# A nanobody against a halobacterial helix-turn-helix protein

## The starting interface

The starting design is a nanobody that lies across loops, strands and a helix of a helix-turn-helix type 11 domain-containing protein from Halobacteria. All structures and binding outcomes here are computed predictions, and none comes from an assay.

Target sequence: MSDGPGRKPTVTDDDILDIFRSSSDPVLTTSEVASHFDITHRGVRDRLEKLEQEGILECKKVGARGMVWWYPGNTSTR

Starting design: DVQLVESGGGLVQAGGSLRLSCAASGFTIRNAWMYWGRQAPGKGREWVSGIIGDDGILAYASSVKGRFTISRDNAKNTLYLQMNNLKPEDTALYYCARVQYDEEEGYLERYWGQGTQVTVSS

Numbering runs sequentially along each chain, without an antibody scheme.

In the binder's third complementarity-determining region (CDR3), Tyr101 and Glu103 meet the target's turn around Gly63, Tyr107 and Leu108 rest against its helix at Glu32, and Arg110 pairs with its Asp25 and Glu32. Binder Trp33 and Tyr35 in CDR1 touch target Val62 and Pro26, respectively, while CDR2 and framework Trp47 cover target Trp70. Each mutant is built on the working design, the best so far, and compared with it.

## CDR3 and the edge of CDR2

Swapping glutamate 103 to isoleucine weakens predicted binding. Glutamate hydrogen-bonds to the backbone of target Ala64 and Arg65, which a hydrocarbon side chain cannot do. Isoleucine touches only target Gly63, the binder shifts, and its Tyr101 loses packing, suggesting that the glutamate anchors this loop.

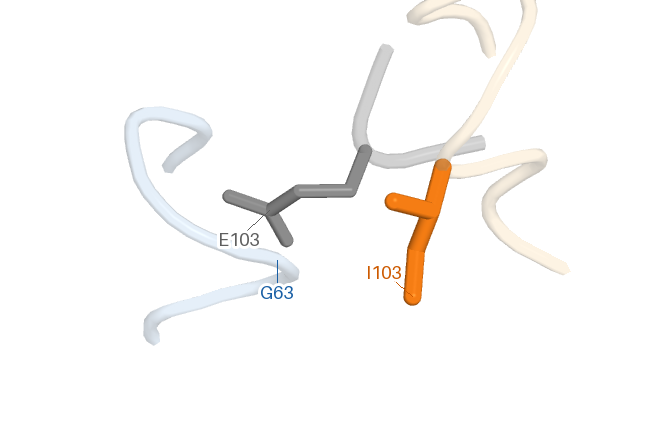
Glutamate 103 (gray) to isoleucine (orange), beside target Gly63 (blue). These views use one predicted model apiece and draw its polar contacts as dashes; the text counts only contacts that most of the models share.

The leucine 108 to asparagine mutant underperforms in silico. Leucine lies against target Val27, Thr29, Glu32 and Val68, whereas the mutant cannot be placed reliably. A polar amide probably suits the two valines poorly.

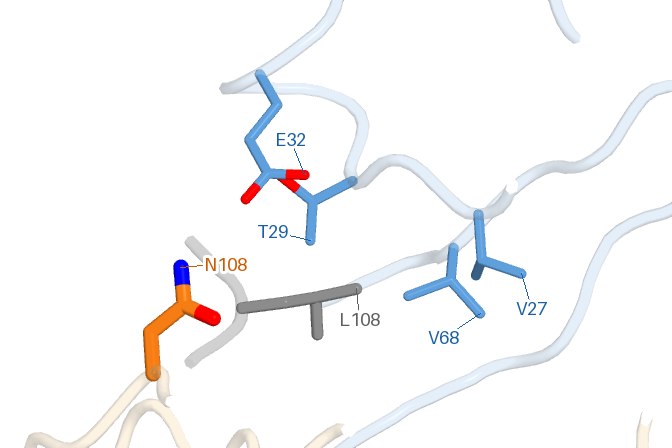
Leucine 108 to asparagine, overlaid on the earlier pose near target Val27, Thr29, Glu32 and Val68.

With glycine 53 to glutamate, glycine 106 to serine and leucine 108 to asparagine, predicted binding is weaker. Beforehand, Gly53 grazes target Lys60 and the Gly106 backbone hydrogen-bonds to target Thr29; afterward, no dependable arrangement emerges. Asparagine alone has that effect, so the other swaps cannot be judged.

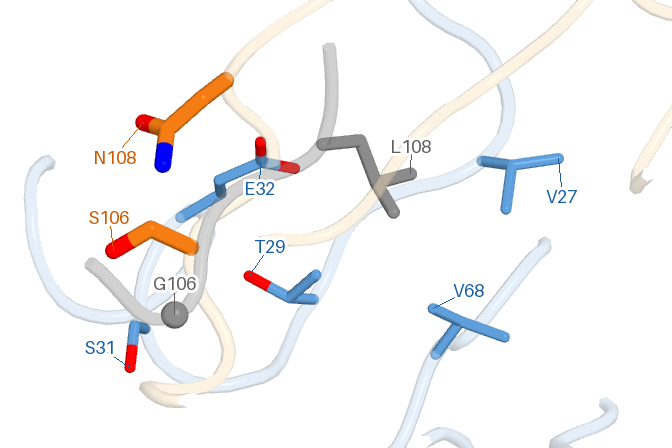
Leucine 108 to asparagine and glycine 106 to serine, overlaid on the earlier pose near target Thr29 and Glu32.

A mutant combining glycine 56 to tyrosine and glutamate 105 to serine outperforms the working design in silico. Tyr56 brushes target Thr77, where glycine has no steady partner, and position 105 skims target Ser31 both before and after. Such faint contacts do not explain the gain. Both swaps are carried forward.

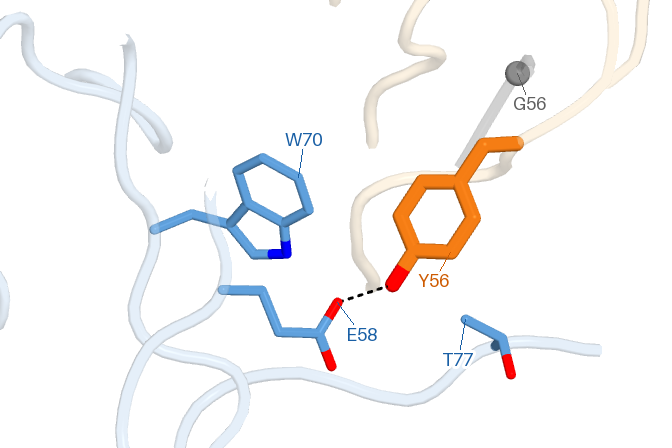
Glycine 56 to tyrosine, with target Glu58, Trp70 and Thr77.

## The target helix and the CDR2 flank

Together, isoleucine 57 to threonine, serine 105 to aspartate and tyrosine 107 to aspartate make predicted binding far weaker. Tyr107 rests on target Ser31 and Glu32; aspartate puts a negative charge beside that glutamate, probably repelling it. Thr57 gives up a faint contact with the target's tail, and Asp105 remains peripheral.

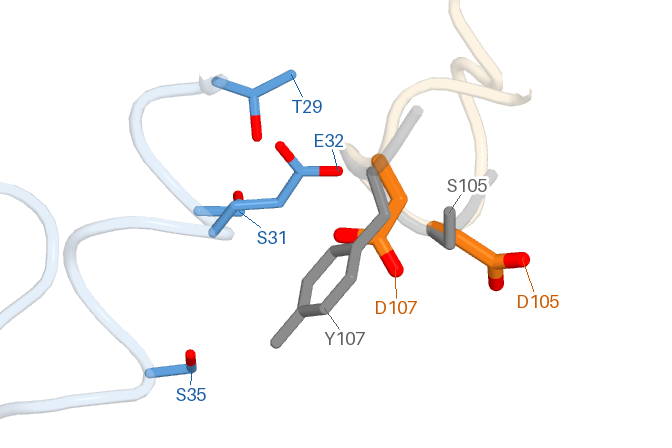
Tyrosine 107 and serine 105 each to aspartate, with target Ser31, Glu32 and Ser35.

Changing tyrosine 56 to glycine and tyrosine 107 to glutamate gives a mutant that greatly underperforms in silico. Neither new residue holds a steady contact. The binder shifts, and its Trp47 leaves target Ser24 and Asp25.

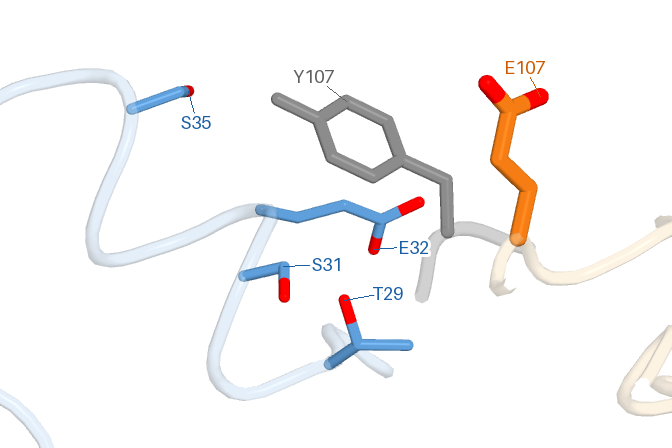
Tyrosine 107 to glutamate, with target Thr29, Ser31, Glu32 and Ser35.

For leucine 58 to isoleucine plus tyrosine 107 to glutamate, predicted binding is much weaker. Neither replacement engages the target, and the backbones of binder Gly106 and Leu108 lose their hydrogen bonds to target Thr29 and Glu32. The tyrosine ring may help hold its neighbors against the helix.

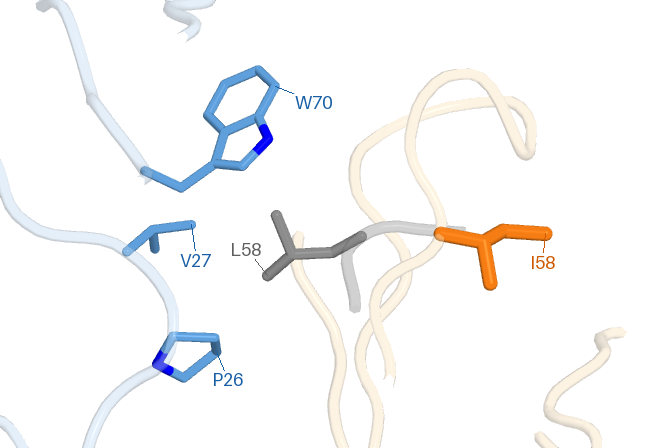
Leucine 58 to isoleucine, with target Pro26, Val27 and Trp70.

The combination of isoleucine 57 to valine, leucine 58 to isoleucine and tyrosine 107 to glutamate underperforms in silico by a wide margin. Ile58 now nestles against target Pro26, Val27 and Trp70, but Val57 and Glu107 lack steady partners. Hydrogen bonds from binder Glu103 to target Arg65 and from binder Gly106 to target Thr29 disappear. An acid replacing Tyr107 is common to these four mutants and is the likely cause, although none isolates it.

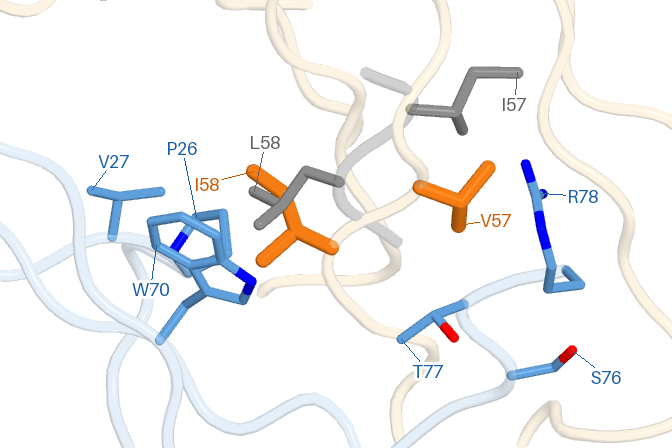
Leucine 58 to isoleucine and isoleucine 57 to valine, with target Pro26, Val27, Trp70 and Thr77.

## CDR3 along the target's loops

Leucine 58 to tryptophan, paired with glutamate 103 to leucine, leaves predicted binding far weaker. Neither new side chain finds a lasting contact. Position 103 loses its hydrogen bonds to the target backbone and its salt bridge to target Arg65, again suggesting that a hydrophobic residue is ill suited here.

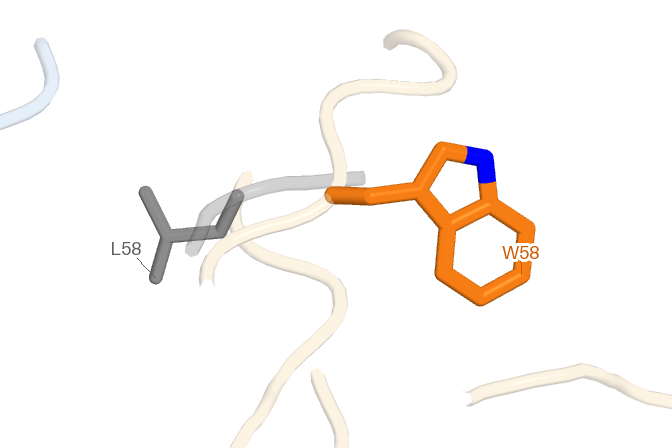
Leucine 58 to tryptophan, with no target residue close enough to be drawn.

When tyrosine 101 and glycine 106 both change to isoleucine, the mutant underperforms in silico. Tyrosine spans target Thr29, Val62, Gly63 and Gly66, of which Ile101 reaches only Val62. Ile106 touches target Gly66 but loses the backbone bond to target Thr29, and binder Glu103 lets go of target Ala64 and Arg65. Either swap could be responsible.

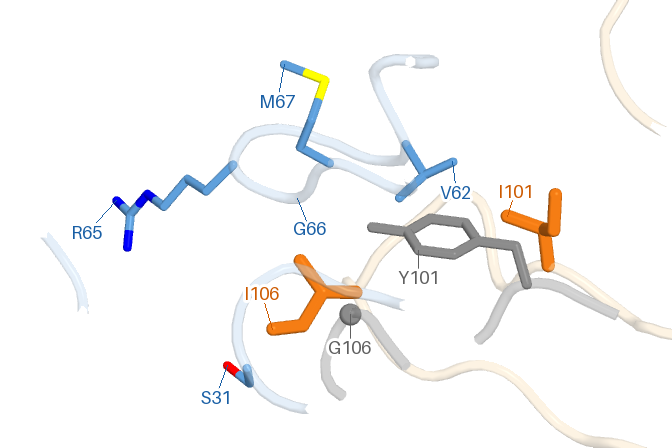
Tyrosine 101 and glycine 106 each to isoleucine, with target Val62, Arg65 and Gly66.

On its own, tyrosine 101 to asparagine makes predicted binding much weaker. The binder no longer has a reliable placement. Glycines leave the backbone of the target's turn exposed, and a broad ring probably covers that surface better than a short amide.

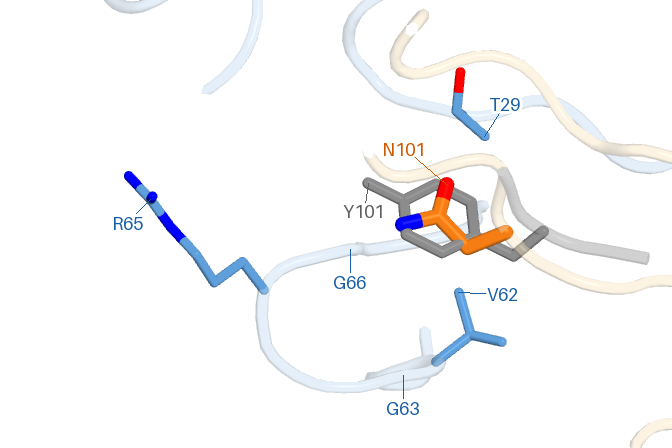
Tyrosine 101 to asparagine, with target Thr29, Val62, Gly63 and Gly66.

After a swap of arginine 110 to lysine, predicted binding is stronger. Arginine forms salt bridges with target Asp25 and Glu32, while lysine keeps only Asp25. Elsewhere, binder Ala59 gains contact with target Pro26, and binder Glu103 loses its bond to the backbone of target Arg65. The smaller charged group may let the binder settle differently, but the contacts offer no clear explanation. Lys110 joins the working design.

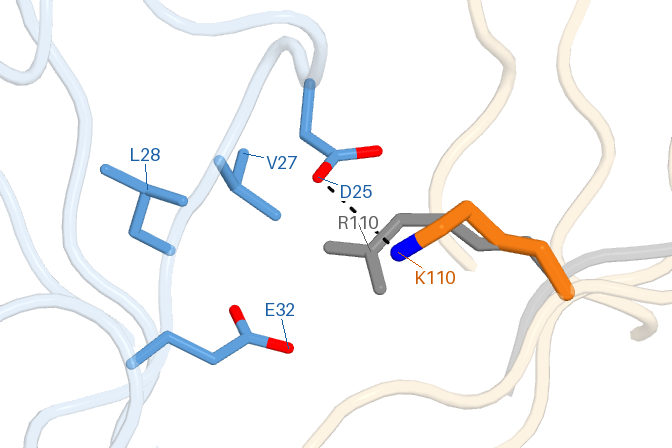
Arginine 110 to lysine, with target Asp25, Val27 and Glu32.

The mutant carrying glutamate 103 to glycine and leucine 108 to histidine underperforms severely in silico. No trustworthy model of the complex results. Glycine removes the side chain that bonds to target Ala64, and histidine puts a polar ring where leucine meets target Thr29, so both may contribute.

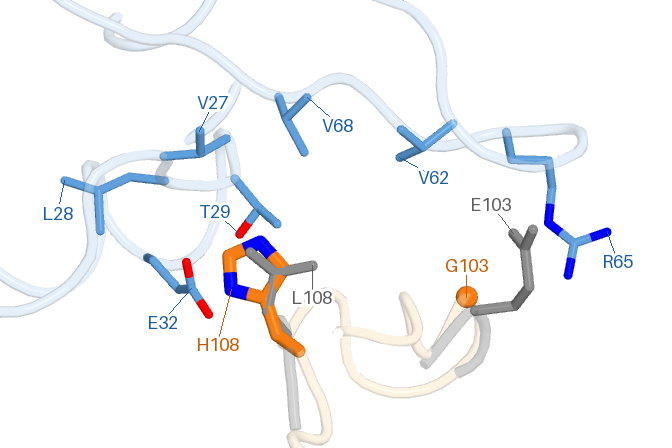
Leucine 108 to histidine and glutamate 103 to glycine, with target Thr29, Glu32 and Arg65.

## Position 101 and the target's strands

With isoleucine 52 to leucine, isoleucine 57 to asparagine and tyrosine 101 to lysine, predicted binding is far weaker. In the working design, Ile52 touches target Val27 and Ile57 touches target Trp70 and Thr75; the mutant's position is uncertain. Losing the ring at 101 is a plausible cause, perhaps compounded by polarity at 57.

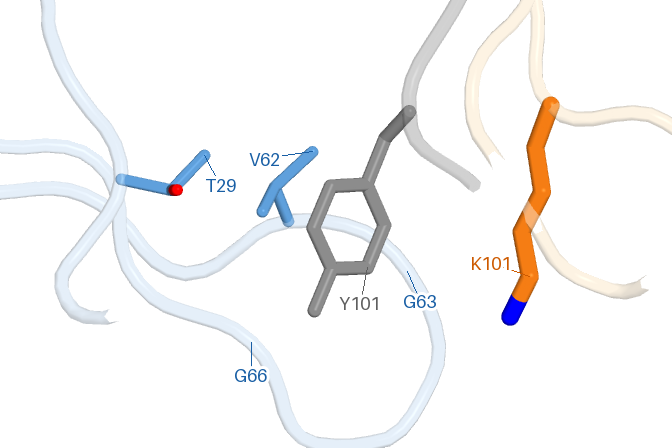
Tyrosine 101 to lysine, overlaid on the earlier pose near target Thr29, Val62, Gly63 and Gly66.

Isoleucine 57 to leucine with tyrosine 101 to methionine underperforms in silico. Leu57 stays against target Trp70. Met101 retains target Val62 and Gly66 but misses Thr29 and Gly63, and binder Glu103 loses its hold on the turn. A flexible chain seems to support this region less well than a ring.

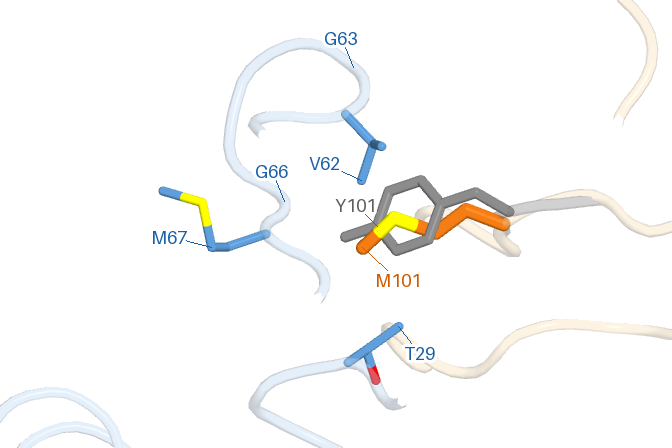
Tyrosine 101 to methionine, with target Thr29, Val62, Gly63 and Gly66.

Pairing tyrosine 101 to phenylalanine with leucine 108 to histidine sharply weakens predicted binding. Phenylalanine keeps the tyrosine's partners except target Gly63. His108 adds hydrogen bonds to target Asp25 and Glu32, while binder Lys110 loses its packing against that aspartate. Histidine may compete with the lysine, but the contacts do not account for so large a drop.

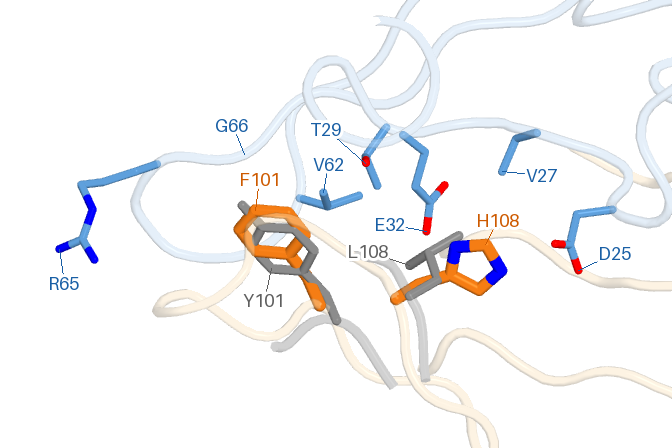
Leucine 108 to histidine and tyrosine 101 to phenylalanine, with target Asp25, Thr29, Glu32 and Val62.

A mutant with isoleucine 52 to leucine, isoleucine 57 to tyrosine and alanine 59 to leucine outperforms the working design in silico. Position 52 moves from target Val27 to Lys60, Tyr57 lies against target Lys60 and Trp70, and Leu59 reaches target Thr75 as well as Pro26. Binder Trp33 also gains contact with target Lys60. The larger side chains probably fill this face more completely, though no single swap can be credited. All three are kept.

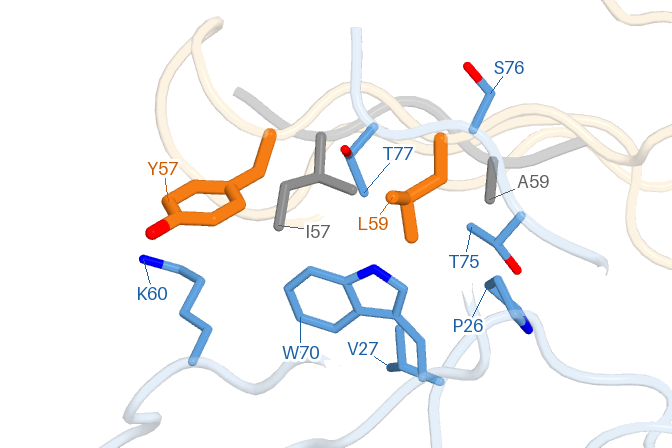
Alanine 59 to leucine and isoleucine 57 to tyrosine, with target Pro26, Lys60, Trp70 and Thr75.

## The whole interface

The best design overall carries Leu52, Tyr56, Tyr57, Leu59, Ser105 and Lys110. Its interface is modelled with confidence, and its predicted binding is far stronger than that of the starting design.

Final design: DVQLVESGGGLVQAGGSLRLSCAASGFTIRNAWMYWGRQAPGKGREWVSGILGDDYYLLYASSVKGRFTISRDNAKNTLYLQMNNLKPEDTALYYCARVQYDEESGYLEKYWGQGTQVTVSS

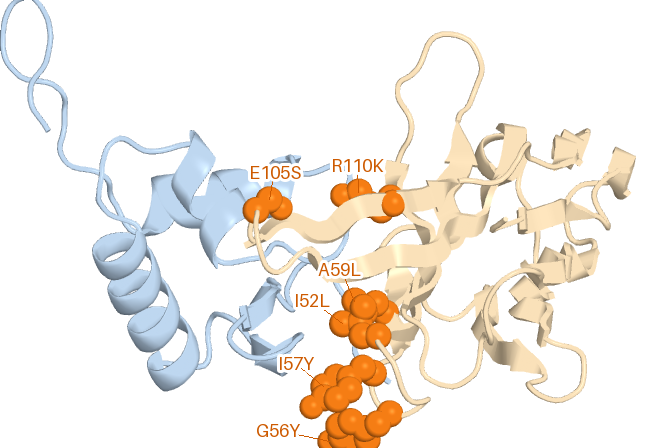
The final complex, with the target pale blue, the binder pale orange and side chains that differ from the start as orange spheres.

The predictions favor a CDR3 with tyrosine at 101 to cover the target's glycine-rich turn, glutamate at 103 to bond to that turn's backbone, and leucine at 108 beside target Thr29 and Val68. At 110, lysine facing target Asp25 is preferred to arginine. With less certainty, because the swaps come in groups, they favor keeping binder Gly106 and Tyr107 by the helix and placing bulky hydrophobic or aromatic residues at 52, 57 and 59, over target Lys60, Trp70 and Pro26.

They disfavor nonaromatic residues at binder position 101, hydrophobic ones at 103, polar ones at 108, and an acid at 107 near target Glu32. New contacts do not necessarily compensate for disturbing these CDR3 positions.